The target is a DUF1465 family protein from Rhodospirillales.

Target sequence: MQTTAYFRGPIEETMALLVEARTFMMETEWWDRQKVDGVKGLRITNETFRLTSRLTQVMSWLMFQRAVHNGEISAEYAMENQFRLSGHDVCLDTSHSNDAVISDELRSLLNRSHKLFLRIERLETSFARTATRHSPSSNNEELDANFGHAETEH

Starting minibinder sequence: MLKKEFEEALEEAEDGDESISDVLYDFFLEIIRKPKKYRKKKEKDDDDDDEKATHEFNLSLLDEVIEVYEIIEEYNKKKKKK

Here is the predicted structure of the unmutated complex.
């Protein structure tokens, strides 16, 4: 019954960032926007959307992977409804994170959420490479089965 | 309220079948798709001065993610006690 331990560290890190982001958006973001003109305010809004998108993707991915690992959903269900990170064009973009209008608090959230998204993206890529390497090959059935069984079943 | 709807769905799943995982992951699937749907809606409507709407969207989405996580953790604790 240790079903909640898988990915515990990353999930707790992401949860802490979610709470920080919510607090920032409830208590600080509106005031930051009031101090600048509309064009600069739109930049703040775009960056908070990026922050929100990153954290949403990461937490959902982590919780889904934990659910698969814990047997809460079948591998078949997970493949049919495959949860893959998305929004890479928004989530990977850091071109405006150092703009002067971005406060130190928002910049910290943006930097940490970006690093977190990259770490999860690397994990997802690693999972995809492992699955691809163990795909059956019609010409090397015995060797392919041995490598697949040795790495995924052993 | 998301929590109340979620708890009602969980109670139905416990009573009749094992669709708890379906309910949990339907919420996650819905949540992960919202940023892209929101961006497409803003592009289609060509309403690009709606900083307040985006602020409210961000807060609502963060609340939903936090709430779903907390519900799942509470459910897992109940499972361990049973």
């Amino acid at each position: 019954m240790q079903t909640t331990a898988y990915f515990r560290g990353p999930i707790e890190e992401t949860m802490a960032l979610l709470v920080e982001a919510r607090t920032f958006m409830m208590e600080t973001e509106w005031w930051d926007r009031q101090k600048v003109d509309g064009v600069k305010g739109l930049r703040i809004t775009n960056e908070t959307f990026r922050l929100t998108s990153r954290l949403t993707q990461v937490m959902s991915w982590l919780m889904f992977q934990r659910a698969v690992h814990n047997g809460e959903i079948s591998a078949e269900y997970a493949m049919e409804n495959q949860f893959r990170l998305s929004g890479h064009d928004v989530c990977l973009d850091t071109s405006h994170s150092n703009d002067a209008v971005i406060s130190d608090e928002l910049r910290s959230l943006l930097n940490r959420s970006h690093k977190l998204f990259l770490r999860i993206e690397r994990l997802e890529t690693s999972f995809a490479r492992t699955a691809t390497r163990h795909s059956p090959s019609s010409n090397n059935e015995e060797l392919d089965a041995n490598f697949g069984h040795a790495e995924t079943e052993h | 309220m998301l929590k109340k709807e979620f708890e009602e769905a969980l109670e139905e799943a416990e009573d009749g079948d094992e669709s708890i995982s379906d309910v949990l992951y339907d919420f996650f699937l819905e949540i992960i798709r919202k940023p892209k749907k929101y961006r497409k809606k803003k592009e289609k409507d060509d309403d690009d001065d709606d900083e307040k709407a985006t602020h409210e969207f961000n807060l609502s989405l963060l609340d939903e993610v936090i709430e779903v996580y907390e519900i799942i953790e509470e459910y897992n604790k109940k499972k361990k006690k049973k």

All structures and effects on binding described here are computational predictions, not measurements.

The first round changes binder Ser21 to Trp and Asp63 to Tyr. Ser21, in helix 2, hydrogen-bonds to the backbone of target Glu72, while Asp63, in helix 3, forms a salt bridge with target Arg22. Adding these substitutions should make binding little different. Trp21 rests against Glu72 and Tyr63 against target Arg22 and Met26, so new packing may offset the lost polar bonds. The starting design remains the running best.

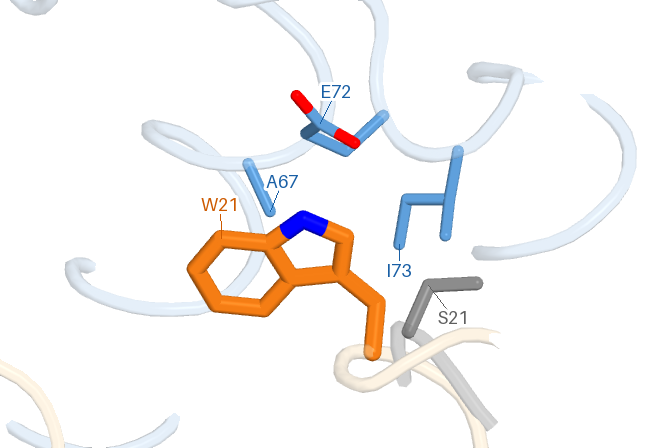
Binder Ser21 to Trp, with the old side chain gray, the new one orange, and target Ala67, Glu72 and Ile73 blue. Throughout, dashed lines are the polar contacts of just the one model drawn; some don't hold up in repeat predictions, and the text doesn't count them.

Round two changes binder Leu29 to Ala, shortening a helix 2 side chain that touches target Asn81, and Asp63 to Glu, lengthening the partner of target Arg22. Introducing both is predicted to leave binding about as it was, and neither is kept. Ala29 meets target Phe83, and Glu63 touches Arg22 without a salt bridge, which again suggests that the bridge is dispensable.

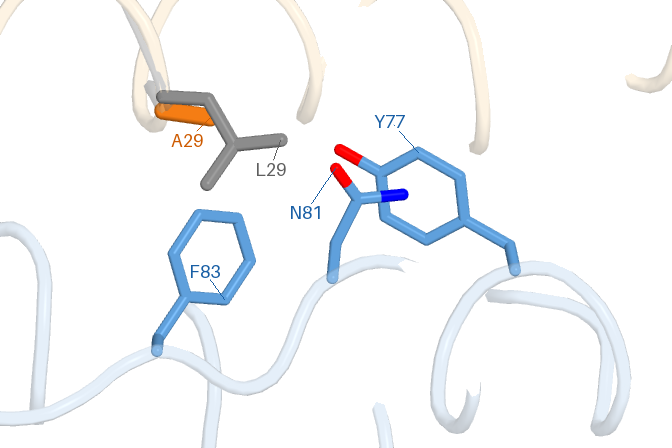
Binder Leu29 to Ala, beside target Tyr77, Asn81 and Phe83.

Round three changes Leu62 to Ala and Tyr69 to Asp in binder helix 3. Leu62 lies against target Ala21, Arg22, Met25 and Thr52, and Tyr69 against target Ile11, Met15, Met59 and Met63. The variant is expected to associate far less readily than the running best and is dropped. It cannot be placed reliably on the target, so its contacts are unknown. Removing large side chains and bringing a charge to a methionine-rich surface probably undermines hydrophobic packing.

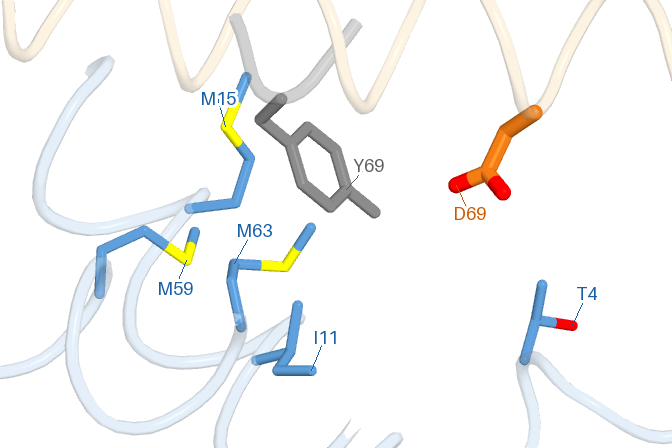
Binder Tyr69 to Asp, overlaid on the earlier design's pose, with target Ile11, Met15, Met59 and Met63.

Round four changes binder Ile31 to Pro and Asp63 to Trp. Ile31, in helix 2, only grazes target Thr56, and Asp63 pairs with target Arg22. Carrying both, the binder is predicted to bind far worse, so the running best stands. Pro31 has no lasting contact, Trp63 lies on target Arg22 and Met26, and binder Tyr25 shifts from target Ala67, Glu72 and Ile73 to Gln82 and Phe83. Because Tyr63 is tolerated with the same partners as Trp63, proline is the likelier culprit: it lacks the backbone hydrogen bond donor that a helix needs.

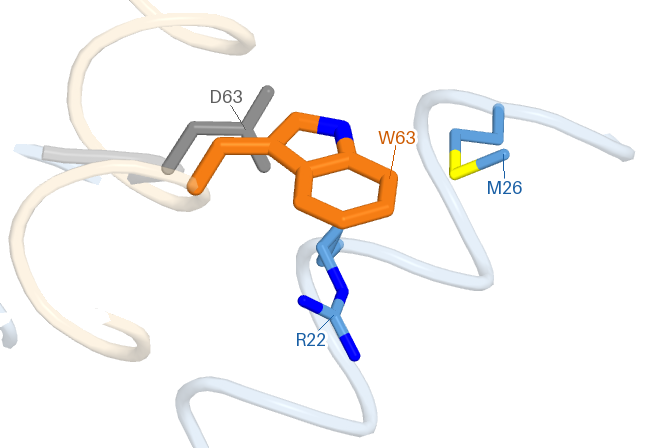
Binder Asp63 to Trp, beside target Arg22 and Met26.

The variant in round five is built from the running best with Phe57 to Tyr and Ile66 to Leu, both in helix 3. Phe57 touches target Phe49, and Ile66 sits among target Met15, Leu18, Val19 and Arg22. It is modelled as the weaker binder and is set aside. Tyr57 loses its hold on Phe49, Leu66 misses Val19, and binder Pro35 and Arg39 lose their target partners. Even conservative substitutions can apparently spoil the fit, though either could be responsible here.

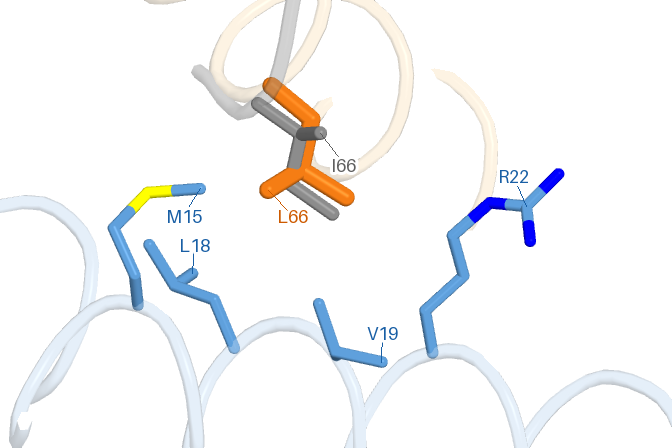
Binder Ile66 to Leu, among target Met15, Leu18, Val19 and Arg22.

Round six changes binder Ile66 to Gly, in that same cluster, and Glu73 to Phe, where helix 3 forms a salt bridge with target Arg66. Adding these should make binding much weaker, and they are discarded. No dependable bound arrangement emerges. Glycine removes the packing side chain and tends to loosen helices, while phenylalanine cannot supply a counter-charge, so both may contribute.

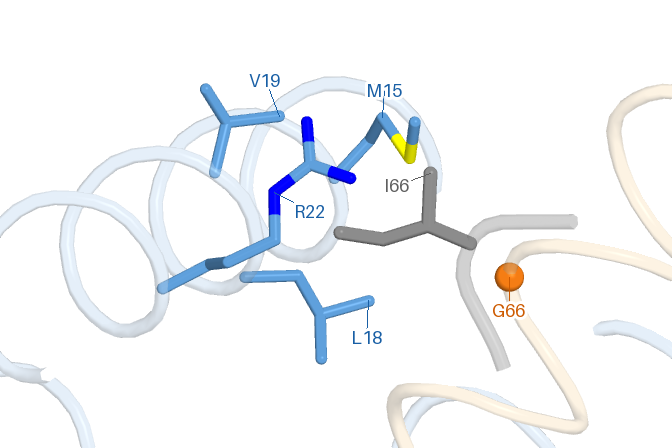
Binder Ile66 to Gly, overlaid on the earlier design's pose, with target Met15, Leu18, Val19 and Arg22.

Round seven changes binder Asp22 to Glu and Glu51 to Pro. Asp22, in helix 2, touches target Tyr77. Glu51, in helix 3, contacts target Arg33, Gly41 and Leu42, hydrogen-bonding to the Leu42 backbone. Introducing the pair is expected to leave binding essentially intact, and the running best stays. Glu22 adds contact with target Ile73 and hydrogen bonds to Ser74, while Pro51 keeps Arg33 and trades its other partners for target Thr45. Gains and losses may cancel, and proline is perhaps tolerated because it sits early in its helix.

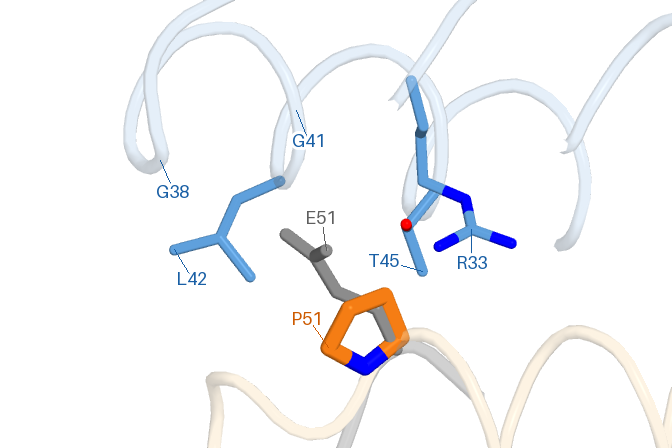
Binder Glu51 to Pro, near target Arg33, Gly41, Leu42 and Thr45.

Round eight changes binder Leu29 to Lys, next to target Asn81, and Thr54 to Asp, where helix 3 meets target Thr45 and Phe49. This variant is predicted to associate about as readily as the running best and is not adopted. Lys29 hydrogen-bonds to Asn81, and Asp54 retains only Thr45. Both positions seem able to accept a charge.

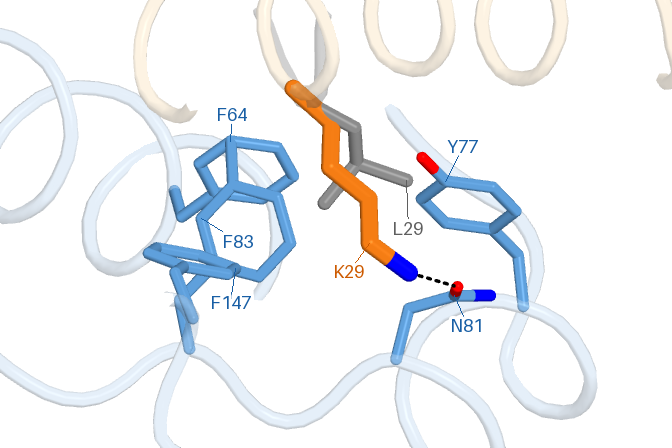
Binder Leu29 to Lys, near target Phe64, Tyr77, Asn81 and Phe83.

Round nine changes binder Phe57 to Ile and Asn58 to Met. Phe57 leans on target Phe49, while its neighbor Asn58 touches target Met25 and hydrogen-bonds to Thr48 and Thr52. Carrying these substitutions, the binder is computed to bind worse, and they are dropped. Ile57 makes no persistent contact, and Met58 lies against target Met25, Thr48 and Phe49 without the hydrogen bonds. As in round five, losing the contact between aromatic rings is a plausible cause, although the bulk of methionine may also matter.

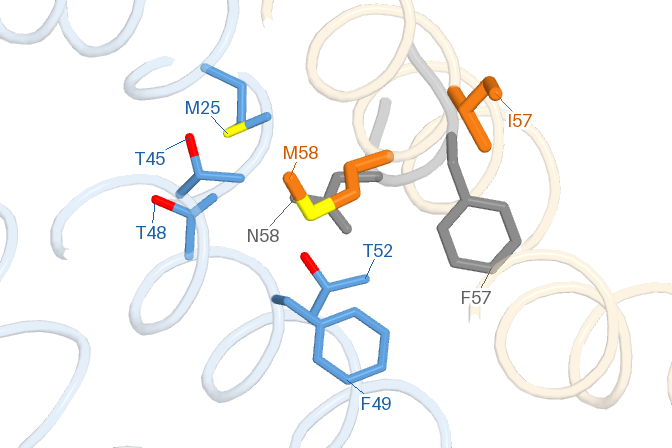
Binder Asn58 to Met and Phe57 to Ile, with target Met25, Thr48, Phe49 and Thr52.

The variant in round ten is built from the running best with Leu61 to Tyr, where helix 3 covers target Thr52 and Thr56, and Asp63 to Asn, opposite target Arg22. It is predicted to be the weaker binder and is not kept. Tyr61 still meets both threonines and Asn63 hydrogen-bonds to Arg22, but binder Pro35 leaves target Phe49, and binder Arg39 leaves target Asp89 and Val90. Since position 63 accepts other residues, the larger ring at 61 may be displacing helix 2.

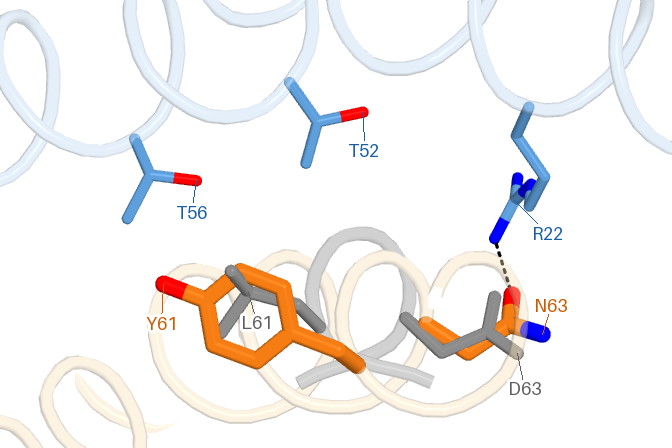
Binder Leu61 to Tyr and Asp63 to Asn, with target Arg22, Thr52 and Thr56.

Round eleven changes binder Asn58 to His and Lys80 to Tyr. Asn58 bonds to target Thr48 and Thr52, while Lys80, late in helix 3, only brushes target Met1 and Thr4. Adding both should make binding weaker, so the running best is unchanged. His58 keeps the Thr52 hydrogen bond, loses that to Thr48 and reaches target Phe49, while Tyr80 scarcely meets target Asn70. Binder Arg39 again loses its partners. Together with round nine, this hints that larger residues fit poorly at 58.

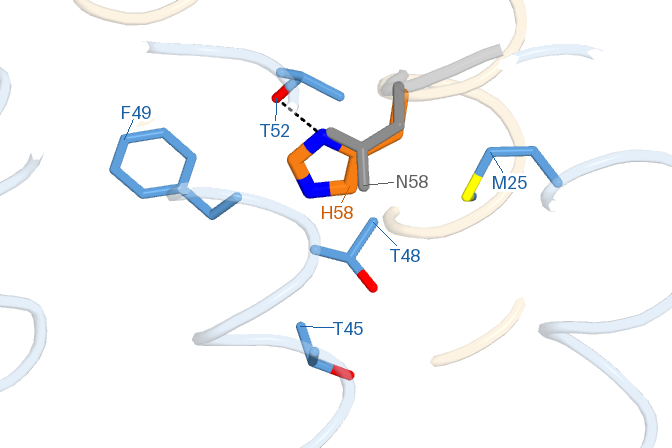
Binder Asn58 to His, among target Met25, Thr48, Phe49 and Thr52.

Round twelve changes binder Ile32 to Arg, where helix 2 touches target Ser60 and Phe83, and Asp63 to Thr, at the salt bridge with target Arg22. Introducing them is predicted to raise binding, and the variant becomes the running best. Arg32 lies along target Phe64 and Phe83 and hydrogen-bonds to the backbone of target loop residues Gln82 and Arg84. Thr63 hardly reaches Arg22, and binder Glu51 gains a salt bridge with target Arg33. Arginine plausibly suits this site because its long stem can pack against rings while its tip reaches backbone carbonyls, but its effect is not isolated.

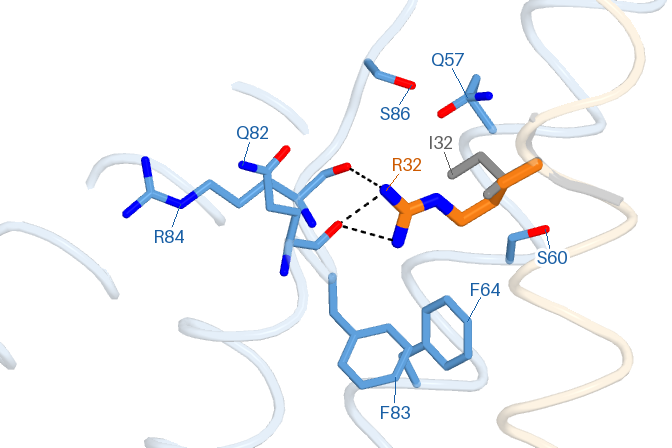
Binder Ile32 to Arg, with target Gln57, Ser60, Phe64, Gln82, Phe83 and Arg84.

Round thirteen changes binder Pro35 to Asn and Ile72 to Trp. In the running best, Pro35 of helix 2 contacts target Phe49 and Ser53, and Ile72 of helix 3 contacts target Met63. The variant is expected to associate more readily, and both substitutions are carried forward. Asn35 hydrogen-bonds to Ser53, and binder Lys42 gains a hydrogen bond to target Asn46. Trp72 only skims Met63 here, so the likelier source of the gain is position 35, where a polar partner for serine replaces a proline that may strain the helix.

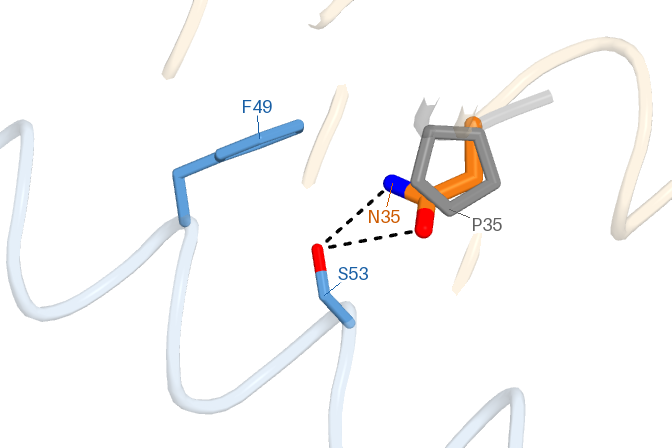
Binder Pro35 to Asn, beside target Phe49 and Ser53.

Round fourteen changes Tyr25 to Ile and Phe28 to Leu in binder helix 2. Tyr25 now touches target Phe64, Ala67, Ile73 and Phe83, and Phe28 touches target Ser60, Met63 and Phe64. Carrying both, the binder is predicted to bind better and becomes the running best. The new residues keep these partners except Ala67 and Ser60, while binder Val65 gains contact with target Thr56 and binder Glu70 with target Met15. Smaller hydrophobic side chains may let both helices settle more comfortably, though the contacts alone do not clearly explain the gain.

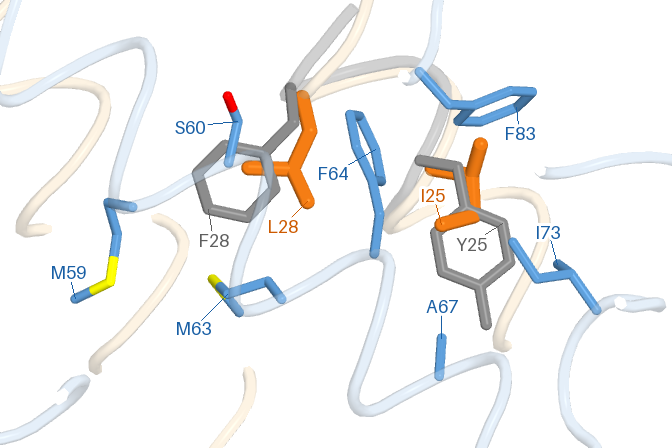
Binder Tyr25 to Ile and Phe28 to Leu, with target Ser60, Met63, Phe64, Ala67, Ile73 and Phe83.

The variant in round fifteen is built from the running best with Ser21 to Asp, against target Glu72, and Leu61 to Lys, over target Thr52 and Thr56. It is modelled as the weaker binder and is discarded. Asp21 puts a negative charge close to that of Glu72, and Lys61 makes only glancing contact with the threonines. Repulsion, lost packing or both could account for the result.

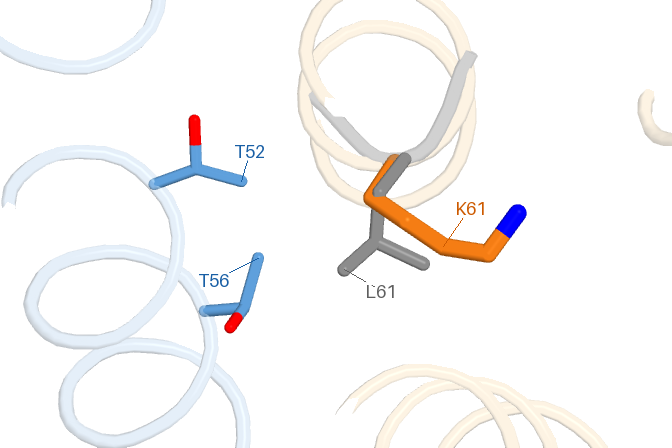
Binder Leu61 to Lys, beside target Thr52 and Thr56.

Round sixteen changes binder Arg32 to Leu and Asn58 to Ser. Arg32 now hydrogen-bonds to target Gln57, Ser60 and the backbone from Gln82 through Arg84, and Asn58 to target Thr48 and Thr52. Adding these substitutions should make little difference to binding, and the running best is retained. Leu32 fits against target Thr56, Gln57, Ser60 and Phe64, and Ser58 against target Met25 and Thr52. The hydrogen bonds at both positions disappear, so neither set seems essential. Packing may compensate at 32, and small size may matter more than bonding at 58.

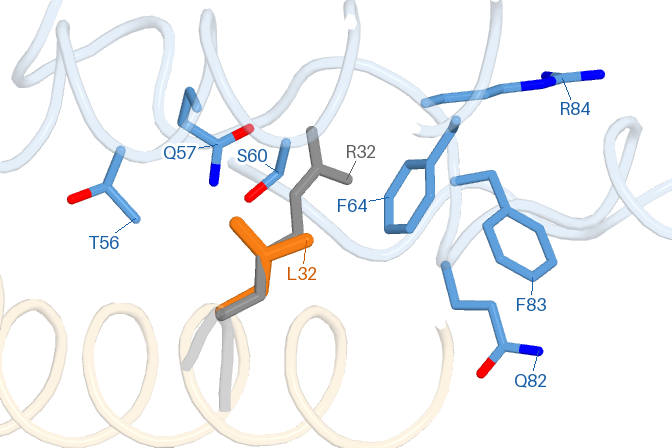
Binder Arg32 to Leu, with target Thr56, Gln57, Ser60, Phe64 and Gln82 through Arg84.

The best design overall comes from round fourteen and carries Tyr25 to Ile, Phe28 to Leu, Ile32 to Arg, Pro35 to Asn, Asp63 to Thr and Ile72 to Trp. It is predicted to bind far better than the starting design, with a confidently modelled interface.

Final sequence: MLKKEFEEALEEAEDGDESISDVLIDFLLEIRRKNKKYRKKKEKDDDDDDEKATHEFNLSLLTEVIEVYEIWEEYNKKKKKK

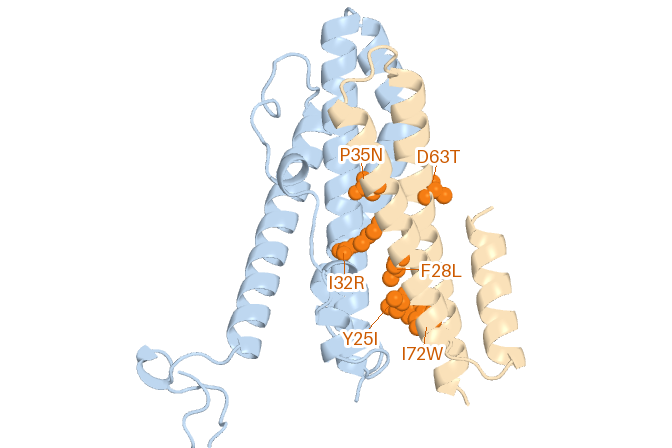
The whole final complex, with the target pale blue, the binder pale orange and the side chains that differ from the start as orange spheres.

The predictions favor a binder whose helix 3 keeps a largely hydrophobic face. Binder Phe57 meets target Phe49, Leu61 covers target Thr52 and Thr56, and Leu62, Val65, Ile66 and Tyr69 lie across the surface that includes target Met15, Leu18, Ala21 and Met59. A compact polar residue suits binder position 58, and binder Glu51 and Glu73 flank this face with salt bridges to target Arg33 and Arg66. Position 51 appears replaceable, however, and position 63 needs no charge.

On binder helix 2, they favor medium-sized aliphatic residues at 25 and 28 against target Phe64, arginine or possibly leucine at 32, and asparagine at 35 opposite target Ser53. Because the substitutions come in pairs, these individual preferences remain inferences. With that caution, the predictions argue against stripping or charging the binder's hydrophobic face, replacing Phe57, enlarging residues 58 or 61, putting proline within helix 2, or placing an acidic side chain beside target Glu72.